The binder covered a mixed surface on its target, a halobacterial output domain-containing protein from Natrialbaceae. The site ran from charged and proline-containing loops, past a helix, across several strands and out to an acidic stretch near the C terminus. Structures and binding outcomes alike came from computation, with no experimental measurement behind them.

Target sequence: MHPALATAFDRIAAREGREPTALPPLYEAVDPEAVTALLESPAAVTVRFAYAGYVVVIGPDPLEVEVIDEDR

Starting binder, a nanobody: QVQLVETGGGLVQPGGSLRLSCTASGFTFTFHKMNWVRQAPGKGLEWLSRISALSSKIKYADSVKGRFTISRDNAKNTLYLQMNSLQPDDTAVYFCAREAYDFDLDKFILDSWGQGTQVTVSS

Residues were numbered sequentially along each chain, not by an antibody scheme, and belong to the binder unless called the target's. Of the three binding loops, CDR1 lay against target Glu28 and Tyr51, CDR2 against target Glu16 and Arg18, and CDR3 across the strands and acidic stretch. Each variant was built from, and compared with, the best design so far. Mutations carried forward only where stated.

## Positions 31 and 55

The first variant had methionine in place of Phe31 and alanine in place of Ser55, and was predicted to bind better. Met31 kept the ring's contacts with target Glu28, Ala29 and Tyr51, held the backbone hydrogen bond to target Gly53, and also reached target Pro24. Position 55 had no steady contact before or after. Elsewhere, Lys33 gained target Gly53, Phe103 gained target Phe49 and Ala50, and Lys107 left target Asp71. Flexible methionine may have fitted better, although this pair did not isolate its effect. Both mutations were kept.

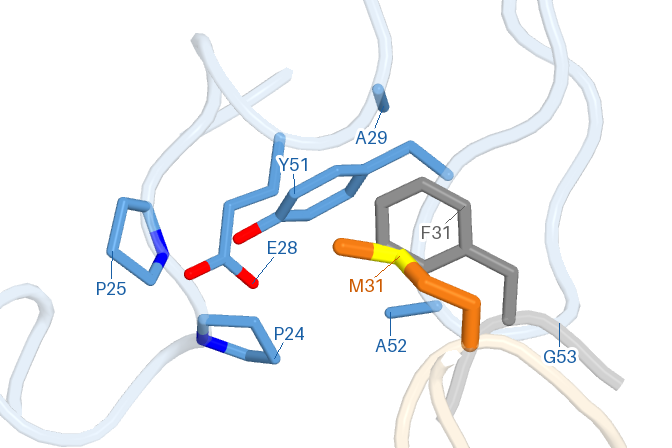
Methionine (orange) in place of Phe31 (gray), with target residues including Pro24, Glu28 and Tyr51 in blue. Throughout, dashed lines are the polar contacts of just the one model drawn; the discussion ignores those that don't recur across predictions.

## Leucine at 108

Here leucine in place of Phe108 was examined, and predicted binding fell sharply. The ring had rested on target Val55, Asp69 and Glu70, whereas the variant could not be placed reliably on the target. Leucine is also hydrophobic, so the ring's size or flat face probably mattered.

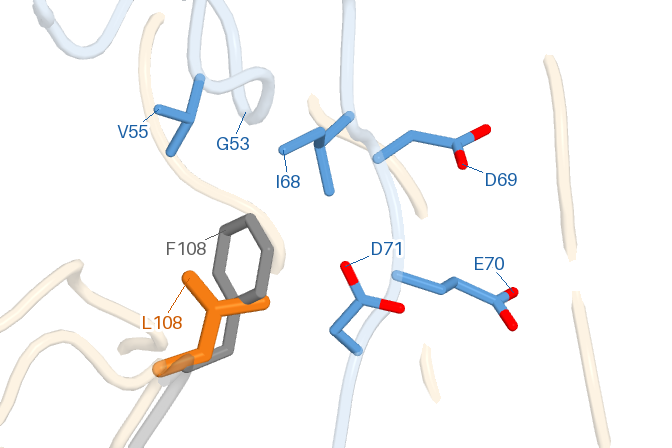
Leucine in place of Phe108, overlaid on the earlier pose near target Val55, Asp69 and Glu70.

## Tryptophan at 53

Versus the best design so far, tryptophan in place of Ala53 was predicted to bind far worse. The alanine's methyl group had sat against target Ala52, and no dependable complex emerged with tryptophan. There was probably too little room for an indole ring.

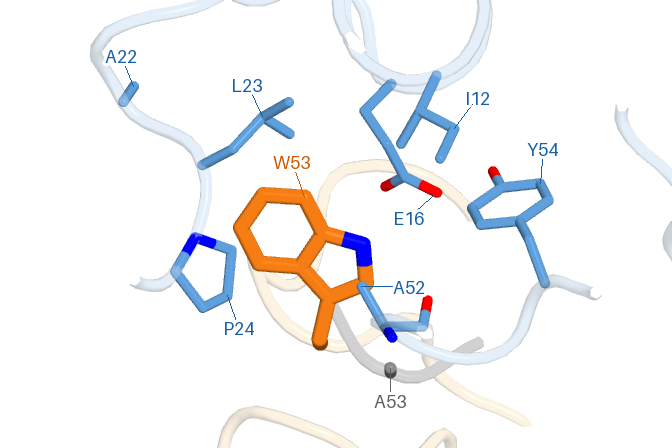
Tryptophan in place of Ala53, near target Glu16, Leu23 and Ala52.

## Histidine at 106

For histidine in place of Asp106, the predicted change in binding was a decrease. Asp106 had formed a salt bridge with target Arg48, for which histidine lacks the negative charge. That loss was a plausible cause, though the variant's placement was uncertain.

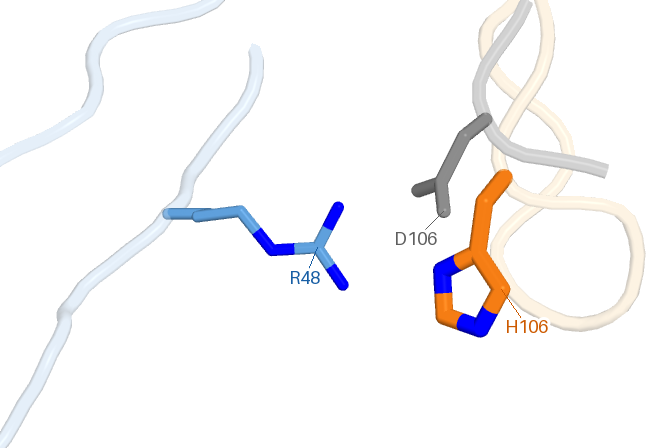
Histidine in place of Asp106, overlaid on the earlier pose beside target Arg48.

## Asparagine at 108

Asparagine in place of Phe108 was modeled, and it appeared to impair binding. The new contacts could not be assigned with confidence. A small polar amide presumably could not cover target Val55, Asp69 and Glu70 as the ring had.

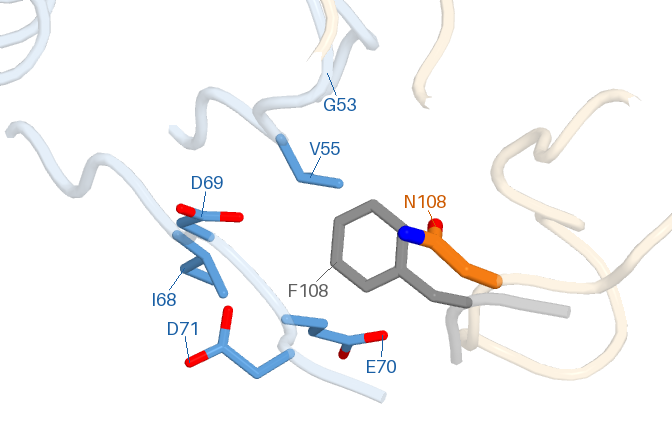
Asparagine in place of Phe108, near target Val55, Asp69 and Glu70.

## Positions 33 and 54

This variant combined histidine in place of Lys33 with tryptophan in place of Leu54. Predicted binding was greatly diminished. Lys33 had touched target Gly53 and hydrogen-bonded to the backbone of target Asp69, while Leu54 had nestled against target Glu16, Arg18 and Pro24. Histidine's shorter reach or tryptophan's bulk could have been responsible, but no trustworthy structure was available to consult.

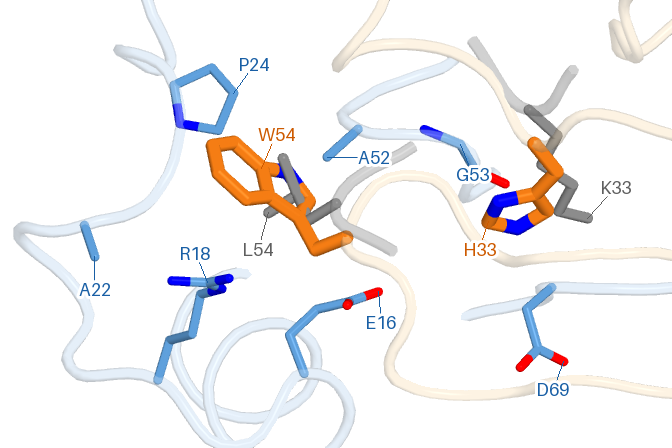
Histidine in place of Lys33 and tryptophan in place of Leu54, with target Glu16, Arg18, Gly53 and Asp69.

## Positions 31 and 33

Against the best design so far, glutamine in place of Met31 with arginine in place of Lys33 was predicted to bind far worse. The binding arrangement was left unresolved. Glutamine brought polarity where methionine had met target Pro24, Ala29 and Tyr51, and arginine brought a broader tip where lysine had bonded to target Asp69. Either could have hurt.

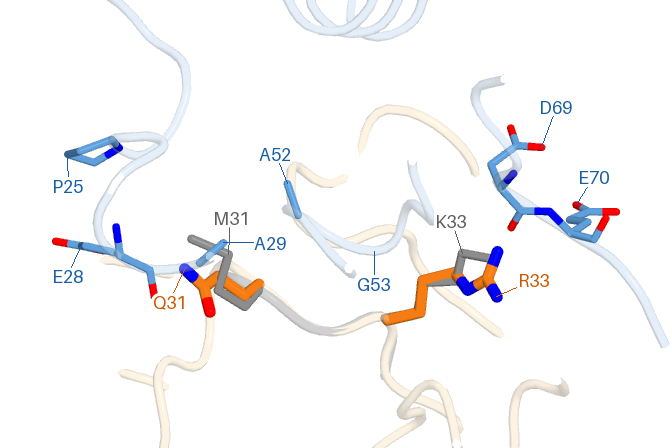
Glutamine in place of Met31 and arginine in place of Lys33, overlaid on the earlier pose near target Ala29, Gly53 and Asp69.

## Aspartate at 56

Aspartate in place of Ser56 gave a decrease in predicted binding. Serine had hydrogen-bonded to target Glu16, and aspartate put a second negative charge beside it. Repulsion may have outweighed several gains, including a salt bridge to target Arg18 and a hydrogen bond to the backbone of target Gly17.

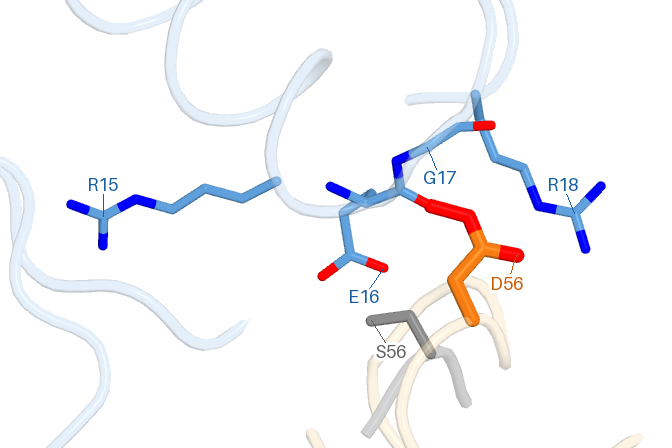
Aspartate in place of Ser56, beside target Glu16, Gly17 and Arg18.

## Positions 50 and 103

Glutamate in place of Arg50 and arginine in place of Phe103 were modeled together, and appeared to weaken binding. Arg50 had only grazed target Glu70, while Phe103 had lain across target Arg48, Phe49 and Ala50. Neither replacement held a steady contact. Both introduced a charge matching a nearby target residue's, so the loss could not be assigned to one.

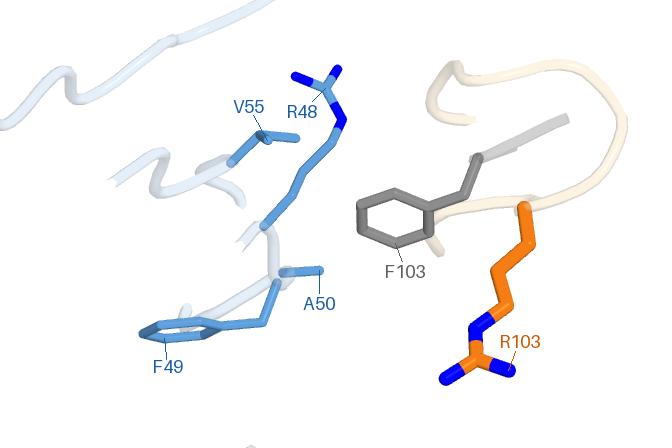
Arginine in place of Phe103, near target Arg48, Phe49 and Ala50.

## Glycine at 56

Here glycine in place of Ser56 was examined. Predicted binding was enhanced, and the mutation was kept. A backbone hydrogen bond to target Glu16 replaced the side-chain one, and Ser52 and the Leu54 backbone also bonded to that glutamate. Lys33 shifted its hydrogen bond from target Asp69 to target Gly53. Glycine's small size and backbone freedom probably let CDR2 wrap more closely around the glutamate.

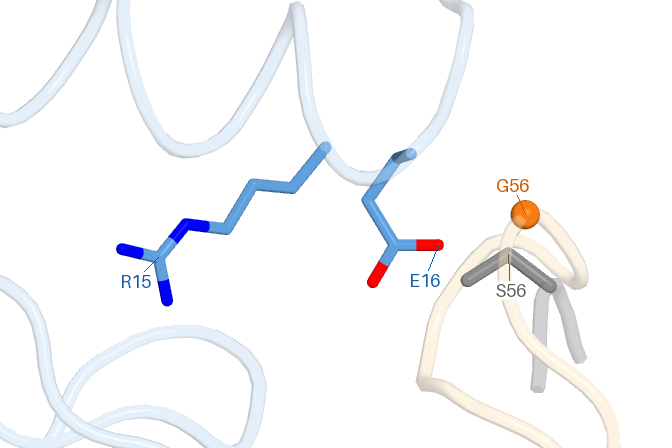
Glycine in place of Ser56, beside target Arg15 and Glu16.

## Valine at 108

Versus the best design so far, valine in place of Phe108 was predicted to bind worse. The ring had spanned target Tyr54, Asp69 and Glu70, but valine reached only the last. New contacts elsewhere, including a salt bridge from Lys33 to target Asp69, apparently did not make up for the shorter side chain.

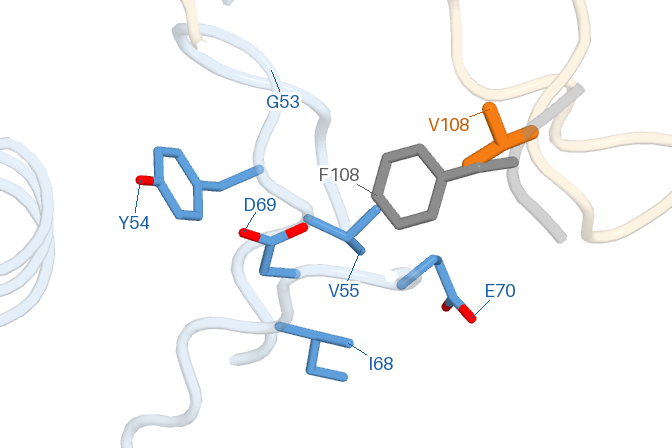
Valine in place of Phe108, near target Tyr54, Asp69 and Glu70.

## Serine at 55

For serine in place of Ala55, the predicted change in binding was an increase, and this return to the starting residue was kept. Both residues bonded to target Glu16 through their backbone, so the contacts did not explain the gain. The result hinted that Met31 had driven the first variant's improvement.

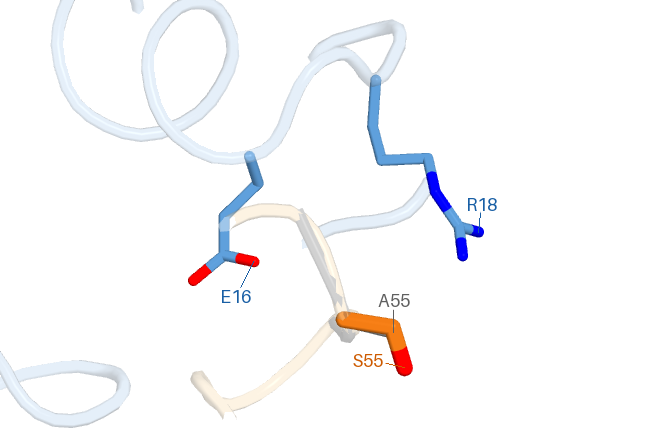
Serine in place of Ala55, beside target Glu16 and Arg18.

## Isoleucine at 56

Isoleucine in place of Gly56 was modeled, and it appeared to impair binding severely. Isoleucine leaned on target Glu16 without glycine's backbone hydrogen bond. Ala53 also lost its bond to that glutamate and its contact with target Ala52. A branched side chain likely distorted the close-fitting loop.

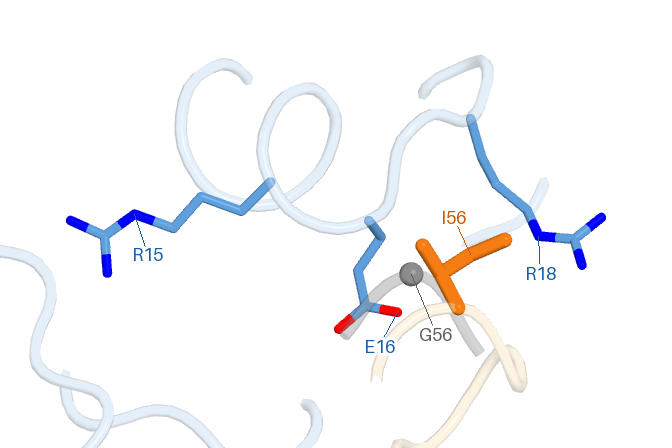
Isoleucine in place of Gly56, beside target Arg15, Glu16 and Arg18.

## Positions 32 and 54

This variant paired tyrosine in place of His32 with asparagine in place of Leu54. Predicted binding dropped steeply. His32 had only brushed target Gly53, and tyrosine found no steady partner. Leu54 had engaged target Glu16, Arg18, Ala22 and Leu23, of which asparagine retained only the glutamate. Lost hydrophobic packing was a plausible cause, though neither mutation was tried alone.

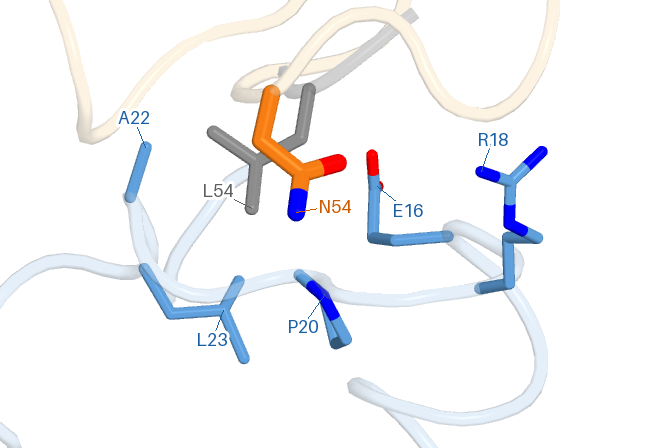
Asparagine in place of Leu54, near target Glu16, Arg18, Ala22 and Leu23.

## Positions 56 and 108

Compared with the best design so far, serine in place of Gly56 with tryptophan in place of Phe108 was predicted to bind far worse. Ser56 bonded to target Glu16, but Ser52, Ala53 and Leu54 all lost their hydrogen bonds to it. Trp108 traded target Asp69 for target Gly53. The CDR2 losses fitted the earlier preference for glycine, while tryptophan's share remained unknown.

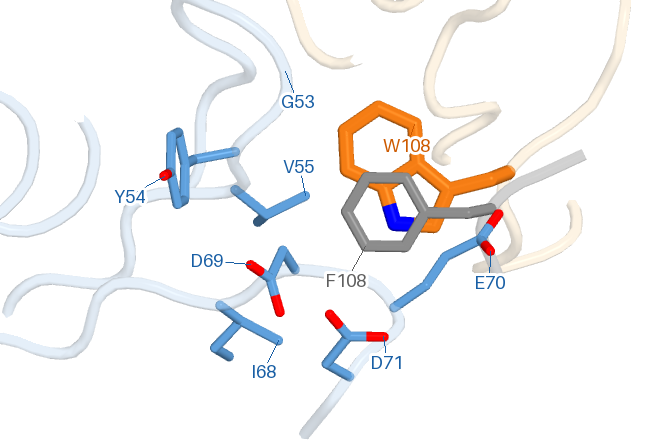
Tryptophan in place of Phe108, near target Gly53, Tyr54, Val55 and Glu70.

## Positions 53 and 108

Lysine in place of Ala53 with tyrosine in place of Phe108 gave a large decrease in predicted binding. No convincing placement was found. Lysine may have crowded alanine's spot by target Glu16 and Ala52, or tyrosine's hydroxyl may have fitted poorly at the ring's site by target Val55 and Glu70.

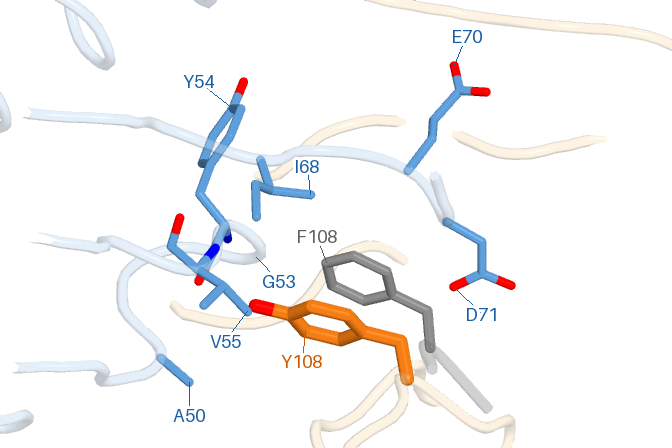
Tyrosine in place of Phe108, overlaid on the earlier pose near target Tyr54, Val55 and Glu70.

## Aspartate at 103

Aspartate in place of Phe103 was modeled, and it appeared to weaken binding greatly. The ring's contacts with target Arg48, Phe49 and Ala50 vanished, and no steady salt bridge to that arginine replaced them. This position seemed to need a broad nonpolar face more than an opposite charge.

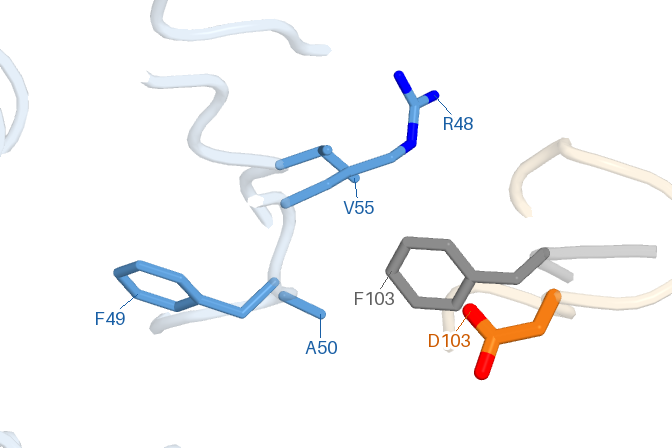
Aspartate in place of Phe103, near target Arg48, Phe49 and Ala50.

## Leucine at 103

Here leucine in place of Phe103 was examined, and predicted binding was diminished. Leucine also failed to hold target Arg48, Phe49 and Ala50. It cost less than aspartate, suggesting that nonpolar character helped but could not replace the ring's reach.

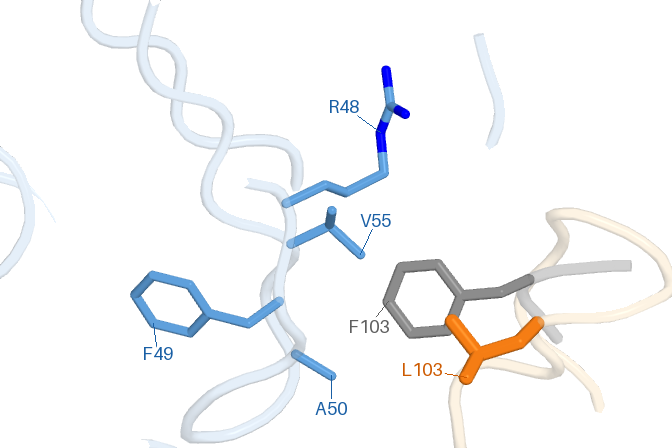
Leucine in place of Phe103, near target Arg48, Phe49 and Ala50.

## Tyrosine at 31

Versus the best design so far, tyrosine in place of Met31 was predicted to bind far worse. Tyrosine kept methionine's contacts with target Pro24, Glu28, Tyr51 and Gly53, and added hydrogen bonds to the backbones of target Pro25 and Ala29. Thr28, however, lost its hydrogen bond to target Glu28. The rigid ring may have displaced CDR1, but the contacts did not account for so large a drop.

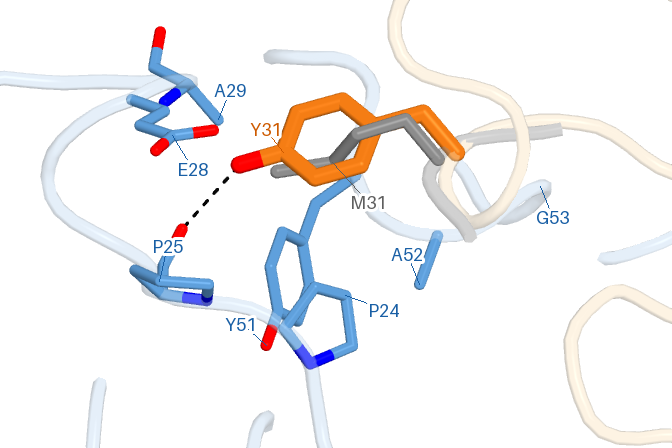
Tyrosine in place of Met31, near target Pro25, Glu28, Ala29 and Tyr51.

## What the predictions favored

The best design overall came from the variant that restored Ser55. It differed from the start by methionine in place of Phe31 and glycine in place of Ser56. It was predicted to bind far better than the start, with moderate confidence in its modeled interface.

Final sequence: QVQLVETGGGLVQPGGSLRLSCTASGFTFTMHKMNWVRQAPGKGLEWLSRISALSGKIKYADSVKGRFTISRDNAKNTLYLQMNSLQPDDTAVYFCAREAYDFDLDKFILDSWGQGTQVTVSS

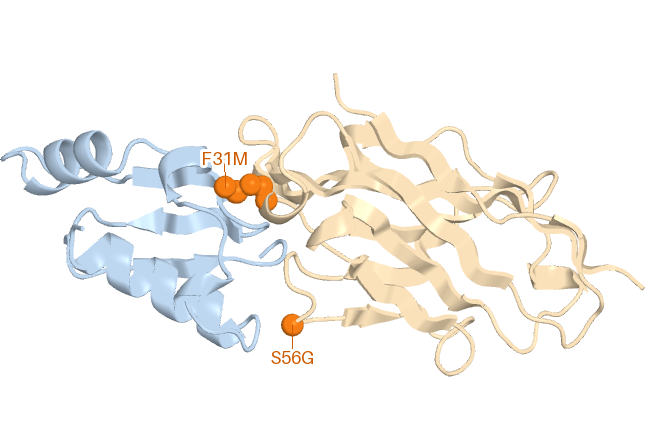
The final complex, with the target pale blue, the binder pale orange and side chains that differ from the start as orange spheres.

The predictions favored a compact CDR2 that surrounded target Glu16 with hydrogen bonds, from Ser52 and the backbone of residues 53 to 56. That meant a small Ala53, a hydrophobic Leu54 against target Ala22 and Leu23, serine over alanine at 55, and glycine at 56. In CDR1 they favored flexible, nonpolar Met31 against target Pro24 and Tyr51, alongside Lys33, which was never varied alone. In CDR3 they favored phenylalanine at both 103 and 108, with an acidic Asp106 facing target Arg48.

They argued against bulk at 53 or 56, negative charge beside target Glu16, tyrosine at 31, and smaller substitutes for either CDR3 phenylalanine.